# Exploring an antibody interface with 50S ribosomal protein L6

Target, 50S ribosomal protein L6: MVIGVTEGFTKKLQLVGVGYRAAVKGNVINLSLGFSHPVDHQLPAGITAECPTQTEIVLKGADKQVIGQVAADLRAYRRPEPYKGKGVRYADEVVRTKEAKKK

Starting antibody Fv: VH: QVQLVQSGAEVKKPGASVKVSCKASGYTFTDHWLHWVRQAPGQGLEWMGYIVPLGGITKYHQNFKDRVTMTRDTSISTAYMELSRLRSDDTAVYYCARASQDEDRPGVIEYWGQGTTVTVSS VL: DIVMSQSPSSLSASVGDRVTITCKSSQSLYNSNINRNVLAWYQQKPGKSPKLLIYWASTRESGVPDRFSGSGSGTDFTLTISSLQPEDFATYYCQQDYSDYTFGQGTKLEIK

In silico complex, binder last:
Amino acid sequence: MVIGVTEGFTKKLQLVGVGYRAAVKGNVINLSLGFSHPVDHQLPAGITAECPTQTEIVLKGADKQVIGQVAADLRAYRRPEPYKGKGVRYADEVVRTKEAKKK
Amino acid sequence: QVQLVQSGAEVKKPGASVKVSCKASGYTFTDHWLHWVRQAPGQGLEWMGYIVPLGGITKYHQNFKDRVTMTRDTSISTAYMELSRLRSDDTAVYYCARASQDEDRPGVIEYWGQGTTVTVSS
Amino acid sequence: DIVMSQSPSSLSASVGDRVTITCKSSQSLYNSNINRNVLAWYQQKPGKSPKLLIYWASTRESGVPDRFSGSGSGTDFTLTISSLQPEDFATYYCQQDYSDYTFGQGTKLEIK
Repeated sequence: MVIGVTEGFTKKLQLVGVGYRAAVKGNVINLSLGFSHPVDHQLPAGITAECPTQTEIVLKGADKQVIGQVAADLRAYRRPEPYKGKGVRYADEVVRTKEAKKK
Repeated sequence: QVQLVQSGAEVKKPGASVKVSCKASGYTFTDHWLHWVRQAPGQGLEWMGYIVPLGGITKYHQNFKDRVTMTRDTSISTAYMELSRLRSDDTAVYYCARASQDEDRPGVIEYWGQGTTVTVSS
Repeated sequence: DIVMSQSPSSLSASVGDRVTITCKSSQSLYNSNINRNVLAWYQQKPGKSPKLLIYWASTRESGVPDRFSGSGSGTDFTLTISSLQPEDFATYYCQQDYSDYTFGQGTKLEIK
């Protein structure tokens, strides 16, 4: 048994904003990002997701590049705005509010 | 002021492809989603899909997903819709349209291009 | 797909008339995350692009005259023109964006 293959890679995202929510149904991530409609994002083969809370998304899979691309795509639906940070961000992303006050 | 300016009319034969452009101005191109909607002569409006310009992510209506490709070039604020394997019933006016991504005007298609007439005839 | 059914398909009316157009969806358009019914109304004149009139079932777009109003919730929606003007003769479409985007088949409003 190849242990390294079964453990895979993970990437976490956070939703910041009143009423922003994520849920997973099978291979689809349903996002509520303050638009009039939800966003349904289809996961590629080999990638799974879970939502530990309604504002957190954890991506898992064996291919780090694919995970990174899915994370980038999810963030692109609503990138963090520069003042309050509302949007979809990587869990390890630096809070932009301090950079917005710079200069 | 928001403007969406589309490419000119096209005449195509069955089996060909068409690529319609939509140049946006008056706003930050990557801040809002662009939709494509068509209208056959004397008929209603038919939604084809959208593109999220920031990441290039697309969603296509099931009726078109095997034949349509939506792309964009953010450096020139331009979106594209390409429809392949054209048939006579693809004759229509094709519109690009901006859907607001602002929280106070969410997701509703609000600005339309002038339309591009595509005629498919043998 | 959510099916959008408009009624009537066409009607004739005179300037000054009160006109009502209905739109029925195959499922509820209420989005509990934003507490809105996600239903829009568009006006389209011949040879022109559609123009947004109403969004969220009842919110008038900026610059749209007060004579246009929208109402309804869930699956049943109405566009009302309280006193028809000559420039209001057009085709009207309802549109949902709860799941994908779909339009009603249109209602042609003609001068009598």

The site includes a loop carrying Gly34, Phe35, Ser36 and His37, a helix bearing Asp73, Ala76 and Tyr77, and the basic residues Arg21, Arg78, Arg79 and Lys86. Antibody residues are marked heavy or light and numbered sequentially along each chain; unmarked residues are the target's.

All structures and binding outcomes here are computed, not measured. Each variant is compared with the parent, the best design so far.

## Variant 1

Problem: Heavy Gln101Gly + light Tyr101His replaces residues resting against Phe35 and His37, respectively. True or false: predicted binding is looser than the parent's?

Solution: True. The complex cannot be modelled reliably, but glycine probably gives up useful packing against Phe35.

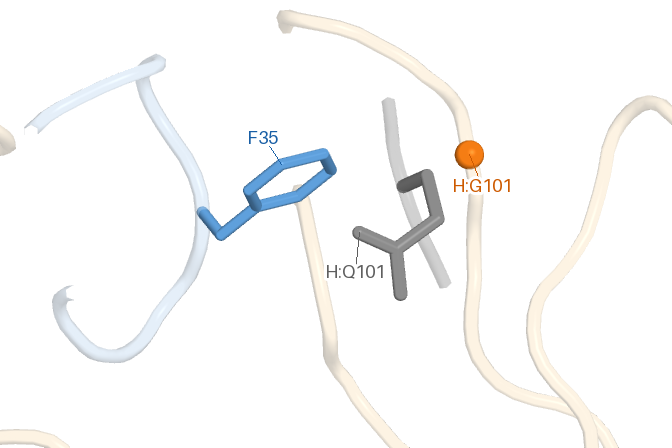
Heavy Gln101Gly beside Phe35, with the old side chain gray, the new orange and the target blue. In every panel, a dashed line is a polar contact in that particular model; the text follows the consensus of the predictions, so the two can differ.

## Variant 2

Problem: Heavy Leu54Tyr + heavy Ile57Thr + light Asn31Tyr + light Tyr98Arg alters two helix contacts, a hydrogen bond to the Ser36 backbone and a glancing contact with His37. Is this a weaker or stronger partner?

Solution: Weaker, by prediction. Its placement is uncertain, so no single replacement can be blamed.

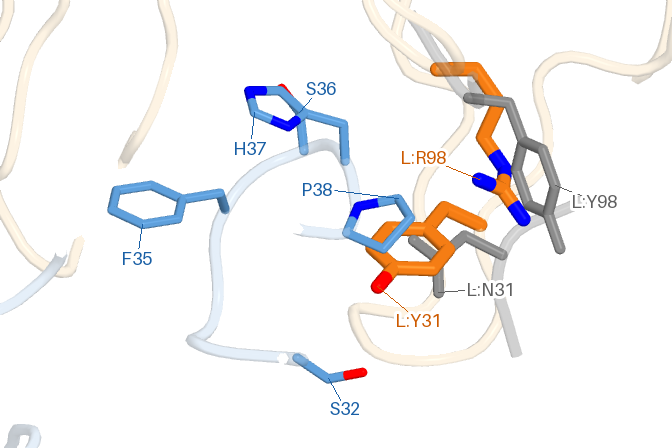
Light Asn31Tyr + light Tyr98Arg near Ser36, His37 and Pro38.

## Variant 3

Problem: Heavy Leu54 lies against Ala76 and Arg79, while heavy Pro106 meets Phe35 and Ser36. Is heavy Leu54Trp + heavy Pro106Tyr an upgrade?

Solution: No, a predicted downgrade, with no dependable binding geometry. The large rings may crowd places that suit smaller side chains.

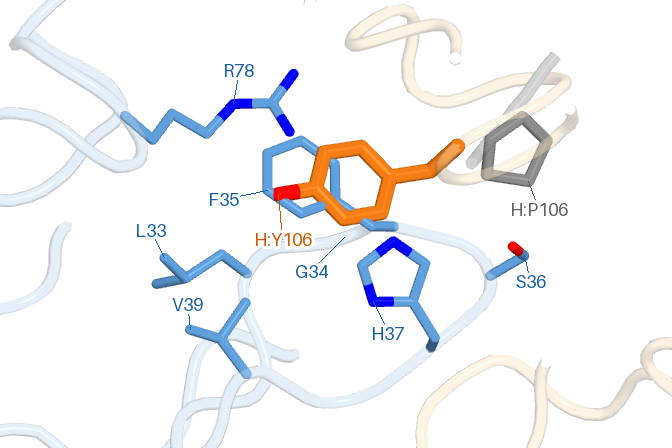
Heavy Pro106Tyr, overlaid on the parent's pose, near Phe35 and Ser36.

## Variant 4

Problem: Heavy Gly55 grazes Ala76, and light Ile34 rests on Ser36. Does heavy Gly55Ser + light Ile34Pro improve complementarity?

Solution: No, computed binding worsens. The new contacts are unresolved, though proline might distort CDR-L1.

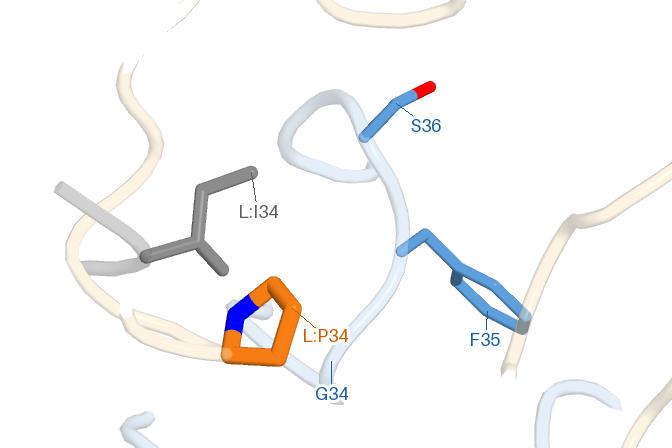
Light Ile34Pro beside Gly34, Phe35 and Ser36.

## Variant 5

Problem: Heavy Leu54Tyr + heavy Glu103Gly replaces the leucine on Ala76 and Arg79 and the glutamate bonded to Tyr20 and Lys86. What is the expected affinity change?

Solution: A decrease. No trustworthy structure emerges, but glycine cannot keep the Lys86 salt bridge, a plausible cost.

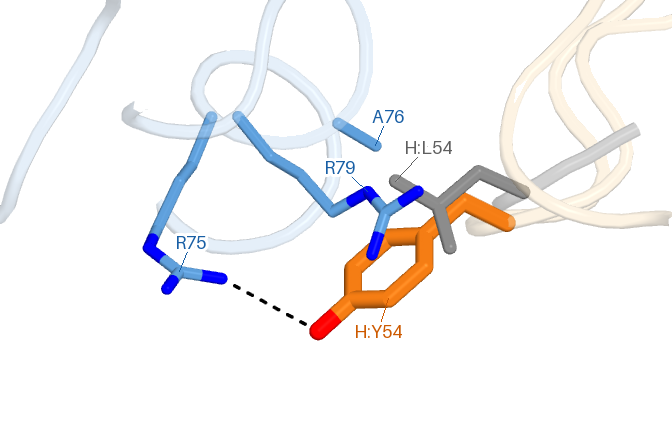
Heavy Leu54Tyr near Arg75, Ala76 and Arg79.

## Variant 6

Problem: Heavy Thr30 hydrogen-bonds to Arg79, heavy Glu103 engages Tyr20 and Lys86, light Tyr30 has no stable contact, and light Ile34 touches Ser36. Which way does binding move with heavy Thr30Asp + heavy Glu103Asp + light Tyr30Phe + light Ile34His?

Solution: Sharply upward in the prediction, and this becomes the parent. Light His34 nestles against Gly34 and hydrogen-bonds to the Phe35 backbone, which isoleucine's side chain cannot do. That may explain the gain, since heavy Asp103 merely keeps the Lys86 bridge, heavy Asp30 only brushes Arg79, and light Phe30 remains unengaged.

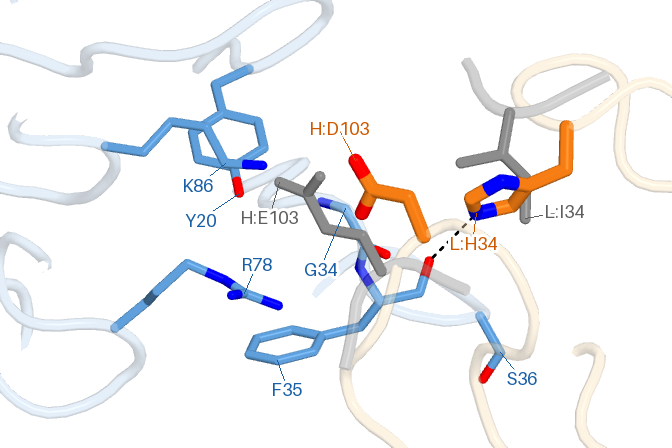
Heavy Glu103Asp + light Ile34His with Tyr20, Gly34, Phe35 and Lys86.

## Variant 7

Problem: Heavy Val52Leu + heavy Gln101Glu + light Asn31Tyr + light Asp97Thr changes residues that lean on Tyr77 and Phe35 or hydrogen-bond to Ser36 and His37. True or false: this binds less tightly than the parent?

Solution: True, by a large predicted margin. Without a credible arrangement of the complex, the cause stays open, although light Asn31Tyr also featured in variant 2.

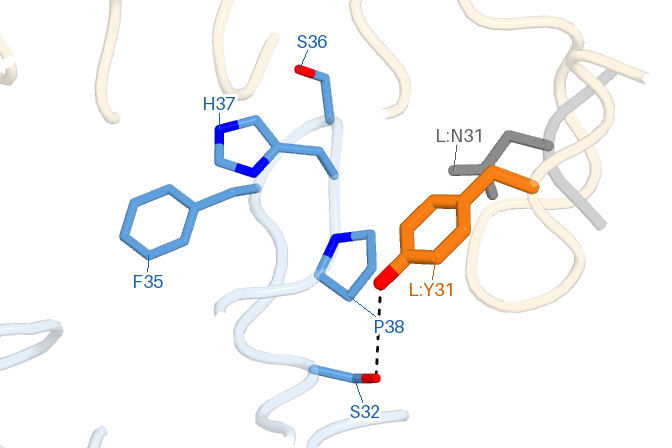
Light Asn31Tyr near Ser32, Ser36 and His37.

## Variant 8

Problem: Heavy Gln101 touches Phe35 and makes a backbone hydrogen bond with Arg78; light Asp97 hydrogen-bonds to Ser36 and His37. Is heavy Gln101Met + light Asp97Leu a weaker or stronger partner?

Solution: Stronger, the modelling suggests, and both replacements are kept. Heavy Met101 retains the old contacts and adds packing against Arg78. Light Leu97 keeps only a backbone bond to Ser36, while light Val38 and light Tyr101 regain contacts with Ser36 and His37. Better packing seems to outweigh the lost polar bonds.

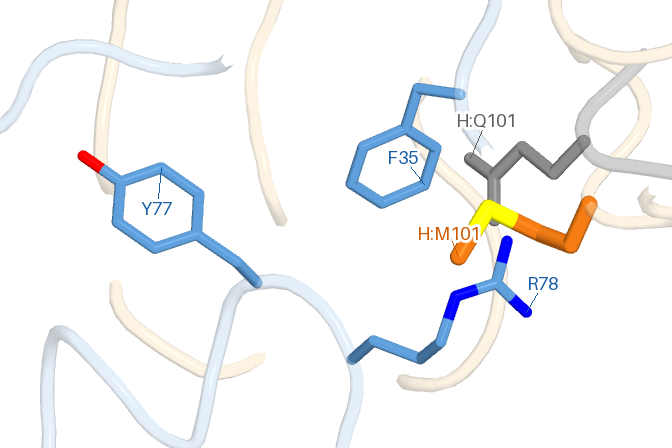
Heavy Gln101Met among Phe35, Tyr77 and Arg78.

## Variant 9

Problem: Heavy Met101 and light Val38 sit against Phe35 and Ser36; heavy Gly55 and light Tyr98 only skim the target. Is heavy Gly55Met + heavy Met101Tyr + light Val38Gln + light Tyr98Ser an upgrade?

Solution: No, a steep predicted downgrade. The geometry is undetermined, but a rigid tyrosine may not fit where flexible methionine does.

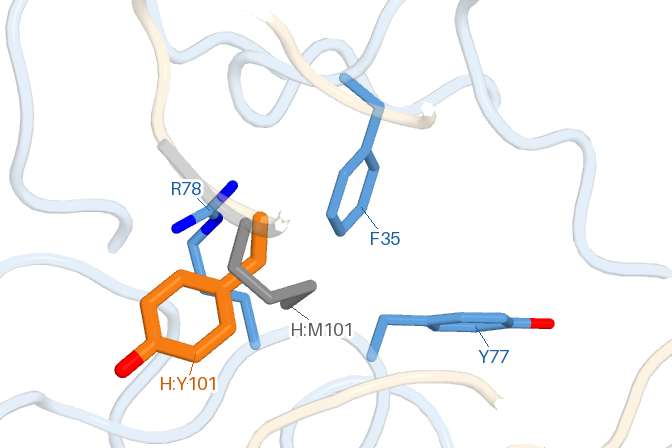
Heavy Met101Tyr, overlaid on the parent's pose, with Phe35, Tyr77 and Arg78.

## Variant 10

Problem: Heavy Thr28 grazes Arg79, and light Tyr101 both presses on and hydrogen-bonds to His37. Does heavy Thr28Phe + light Tyr101Arg improve complementarity?

Solution: No, modelled binding worsens. Heavy Phe28 gains nothing, and light Arg101 keeps a hydrogen bond but loses the packing. His37 apparently prefers an aromatic neighbor.

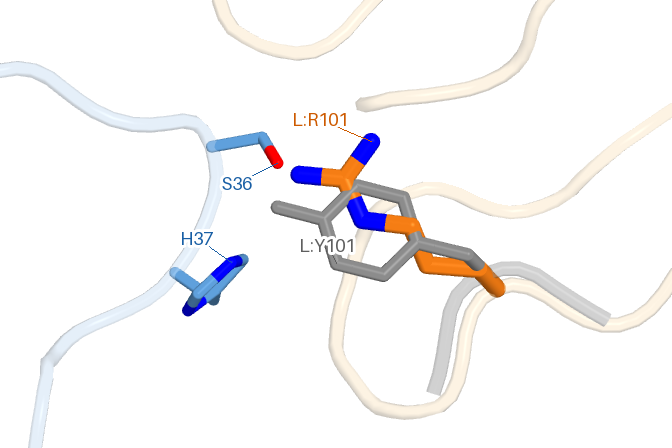
Light Tyr101Arg beside Ser36 and His37.

## Variant 11

Problem: Heavy Val52Ile + light Val38Ala replaces valines touching Tyr77 and Ser36. What is the expected affinity change?

Solution: A decrease. Heavy Ile52 still meets Tyr77, but light Ala38 scarcely reaches Ser36. Light Trp56 picks up contact there, perhaps too little to compensate.

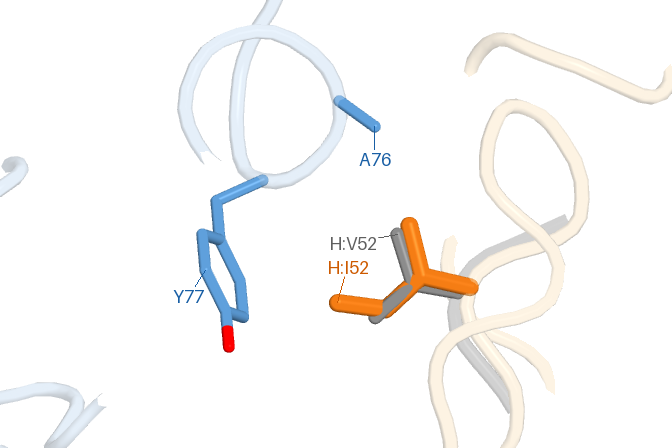
Heavy Val52Ile beside Ala76 and Tyr77.

## Variant 12

Problem: Heavy Asp30 brushes Arg79, while heavy Asp103 now engages Tyr20, Arg78 and Lys86. Which way does binding move with heavy Asp30Thr + heavy Asp103Glu?

Solution: No real change is predicted, and the parent stays. Heavy Thr30 recovers its Arg79 hydrogen bond; heavy Glu103 holds Tyr20 and Lys86 and touches Gly34, but drops the Arg78 bridge. Because these reversions matter little, the light replacements probably drove variant 6.

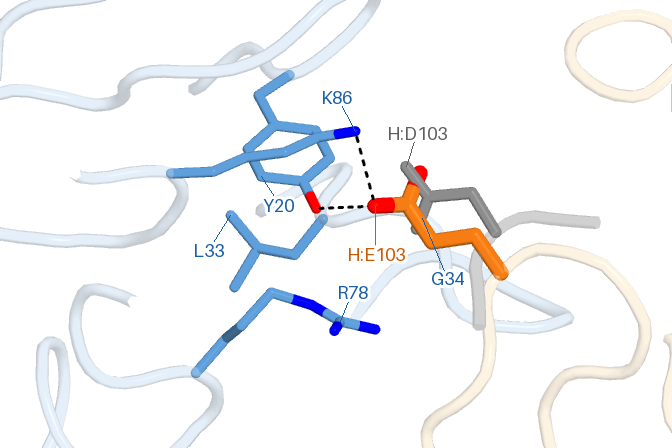
Heavy Asp103Glu with Tyr20, Gly34, Arg78 and Lys86.

## Variant 13

Problem: Heavy Gly55 hardly reaches Asp73 and Ala76, and heavy Gly107 has no consistent contact. True or false: heavy Gly55Ala + heavy Gly107Met binds less tightly than the parent?

Solution: False; tighter binding is predicted, and both replacements carry forward. Heavy Ala55 meets Asp73, heavy Met107 covers Phe35 and Ser36, and heavy Val52 adds contact with Ala76. Both new side chains plausibly fill vacant space, though their shares are unknown.

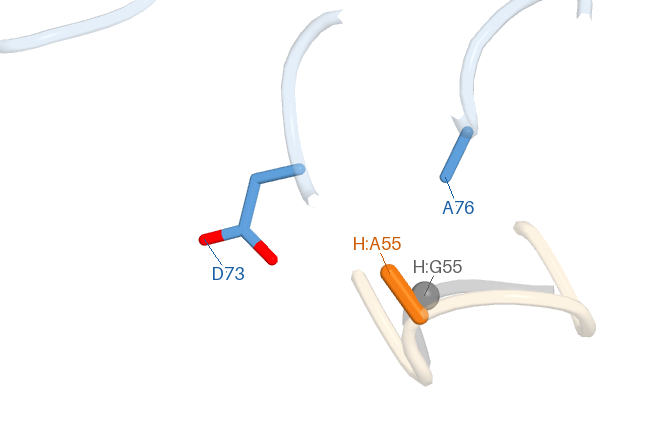
Heavy Gly55Ala beside Asp73 and Ala76.

## Variant 14

Problem: Heavy Asp103 bridges Arg78 and Lys86, light Asn33 bonds to Arg21, light His34 grips the Gly34 and Phe35 backbone, and light Ser99 skims His37. Is heavy Asp103Gln + light Asn33Asp + light His34Asn + light Ser99Tyr a weaker or stronger partner?

Solution: Much weaker, as computed. Neutral heavy Gln103 forfeits the salt bridges, light Asn34 loses the backbone bonds, and light Tyr99 finds no partner. These losses likely outweigh a new bridge from light Asp33 to Arg21.

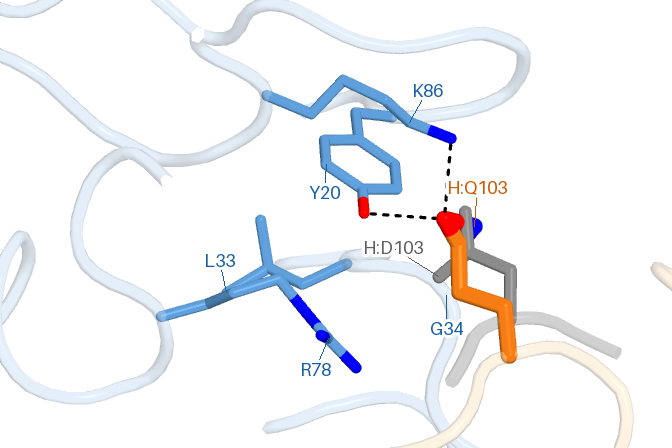
Heavy Asp103Gln with Tyr20, Arg78 and Lys86.

## Variant 15

Problem: Heavy Asp31 forms a salt bridge with Arg79, heavy Leu54 and heavy Ile57 line the helix, and light Ser99 grazes His37. Is heavy Asp31Glu + heavy Leu54Pro + heavy Ile57Val + light Ser99Asn an upgrade?

Solution: No, a large predicted downgrade. Helix contacts persist, but heavy Glu31 loses Arg79, suggesting that length matters as well as charge. Contacts with Gly34, Phe35 and Ser36 also thin out.

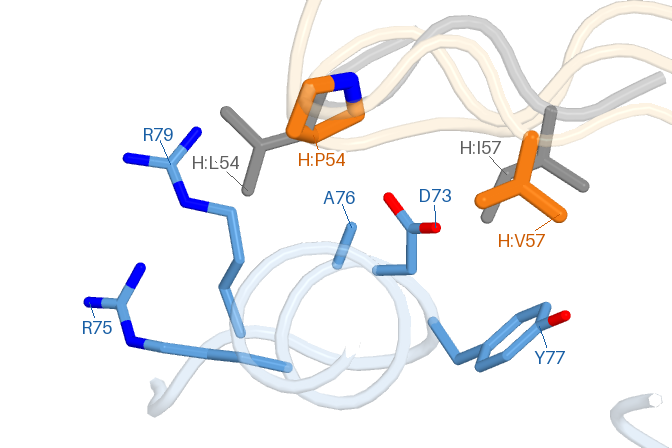
Heavy Leu54Pro + heavy Ile57Val along Asp73, Ala76, Tyr77 and Arg79.

## Variant 16

Problem: Heavy Asp30Thr + heavy Asp103Glu + light Phe30Tyr + light His34Asn repeats variant 12, also replacing an unengaged phenylalanine and the histidine bonded to Gly34 and Phe35. Does complementarity improve?

Solution: No, predicted binding worsens greatly. The heavy pair behaves much as before, and neither light residue holds a contact. This points to light His34, whose reach asparagine may lack, although light Phe30Tyr is not tested separately.

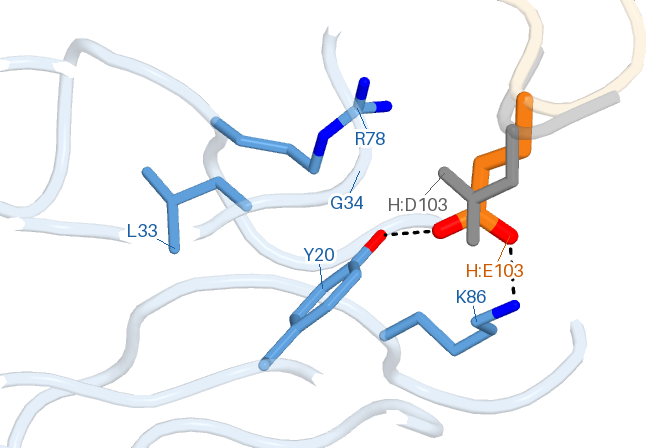
Heavy Asp103Glu near Tyr20, Arg78 and Lys86.

## Variant 17

Problem: Heavy Asp30Arg + heavy Leu54Phe + heavy Met101Tyr + heavy Met107Gln replaces two neighbors of Arg79 and both methionines on Phe35. What is the expected affinity change?

Solution: A large decrease, with no convincing model of the complex. Charge repulsion near Arg79 and disrupted packing around Phe35 are possible causes.

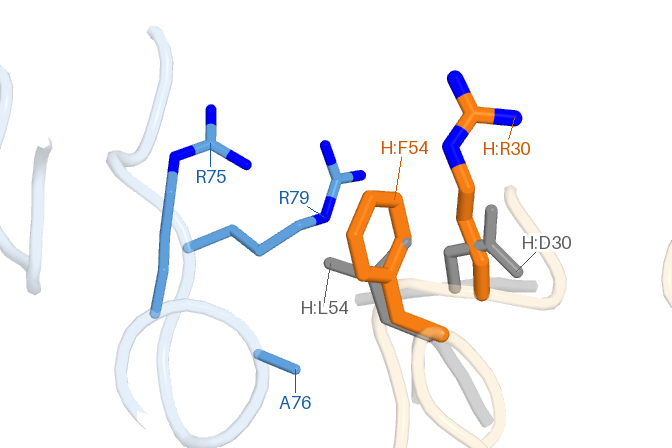
Heavy Leu54Phe + heavy Asp30Arg near Arg75, Ala76 and Arg79.

## What does this target want?

The best design is variant 13: VH: QVQLVQSGAEVKKPGASVKVSCKASGYTFDDHWLHWVRQAPGQGLEWMGYIVPLAGITKYHQNFKDRVTMTRDTSISTAYMELSRLRSDDTAVYYCARASMDDDRPMVIEYWGQGTTVTVSS VL: DIVMSQSPSSLSASVGDRVTITCKSSQSLFNSNHNRNVLAWYQQKPGKSPKLLIYWASTRESGVPDRFSGSGSGTDFTLTISSLQPEDFATYYCQQLYSDYTFGQGTKLEIK

It combines the replacements of variants 6, 8 and 13. Its interface is modelled with confidence, and its predicted binding is far better than the starting antibody's.

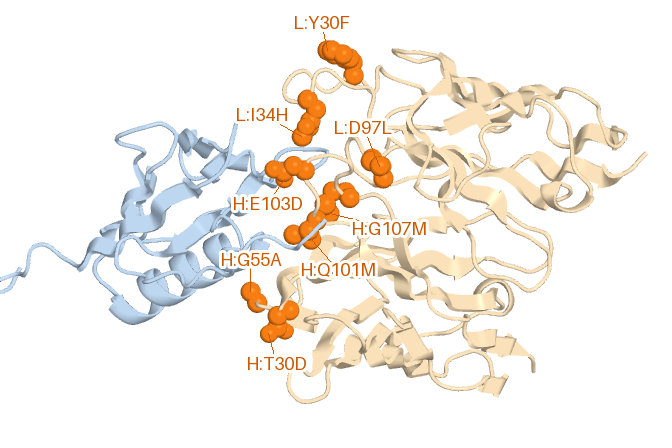
The final complex, with the target pale blue, the antibody pale orange and changed side chains as orange spheres.

The predictions favor nonpolar cover for Phe35 from heavy Trp33, Met101, Pro106 and Met107. They also favor hydrogen bonds to that loop's backbone from light His34 and Asn31, with light Val38 against Ser36 and aromatic light Tyr101 against His37. The helix appears to suit the modest aliphatic side chains of heavy Val52, Leu54, Ala55 and Ile57. The basic residues call for acids: aspartate at heavy 31, and aspartate or glutamate at heavy 103.

The predictions discourage aromatics at heavy 54 or 101, neutral residues at heavy 103, tyrosine at light 31 and asparagine at light 34. Each warning is an inference from replacements made in combination.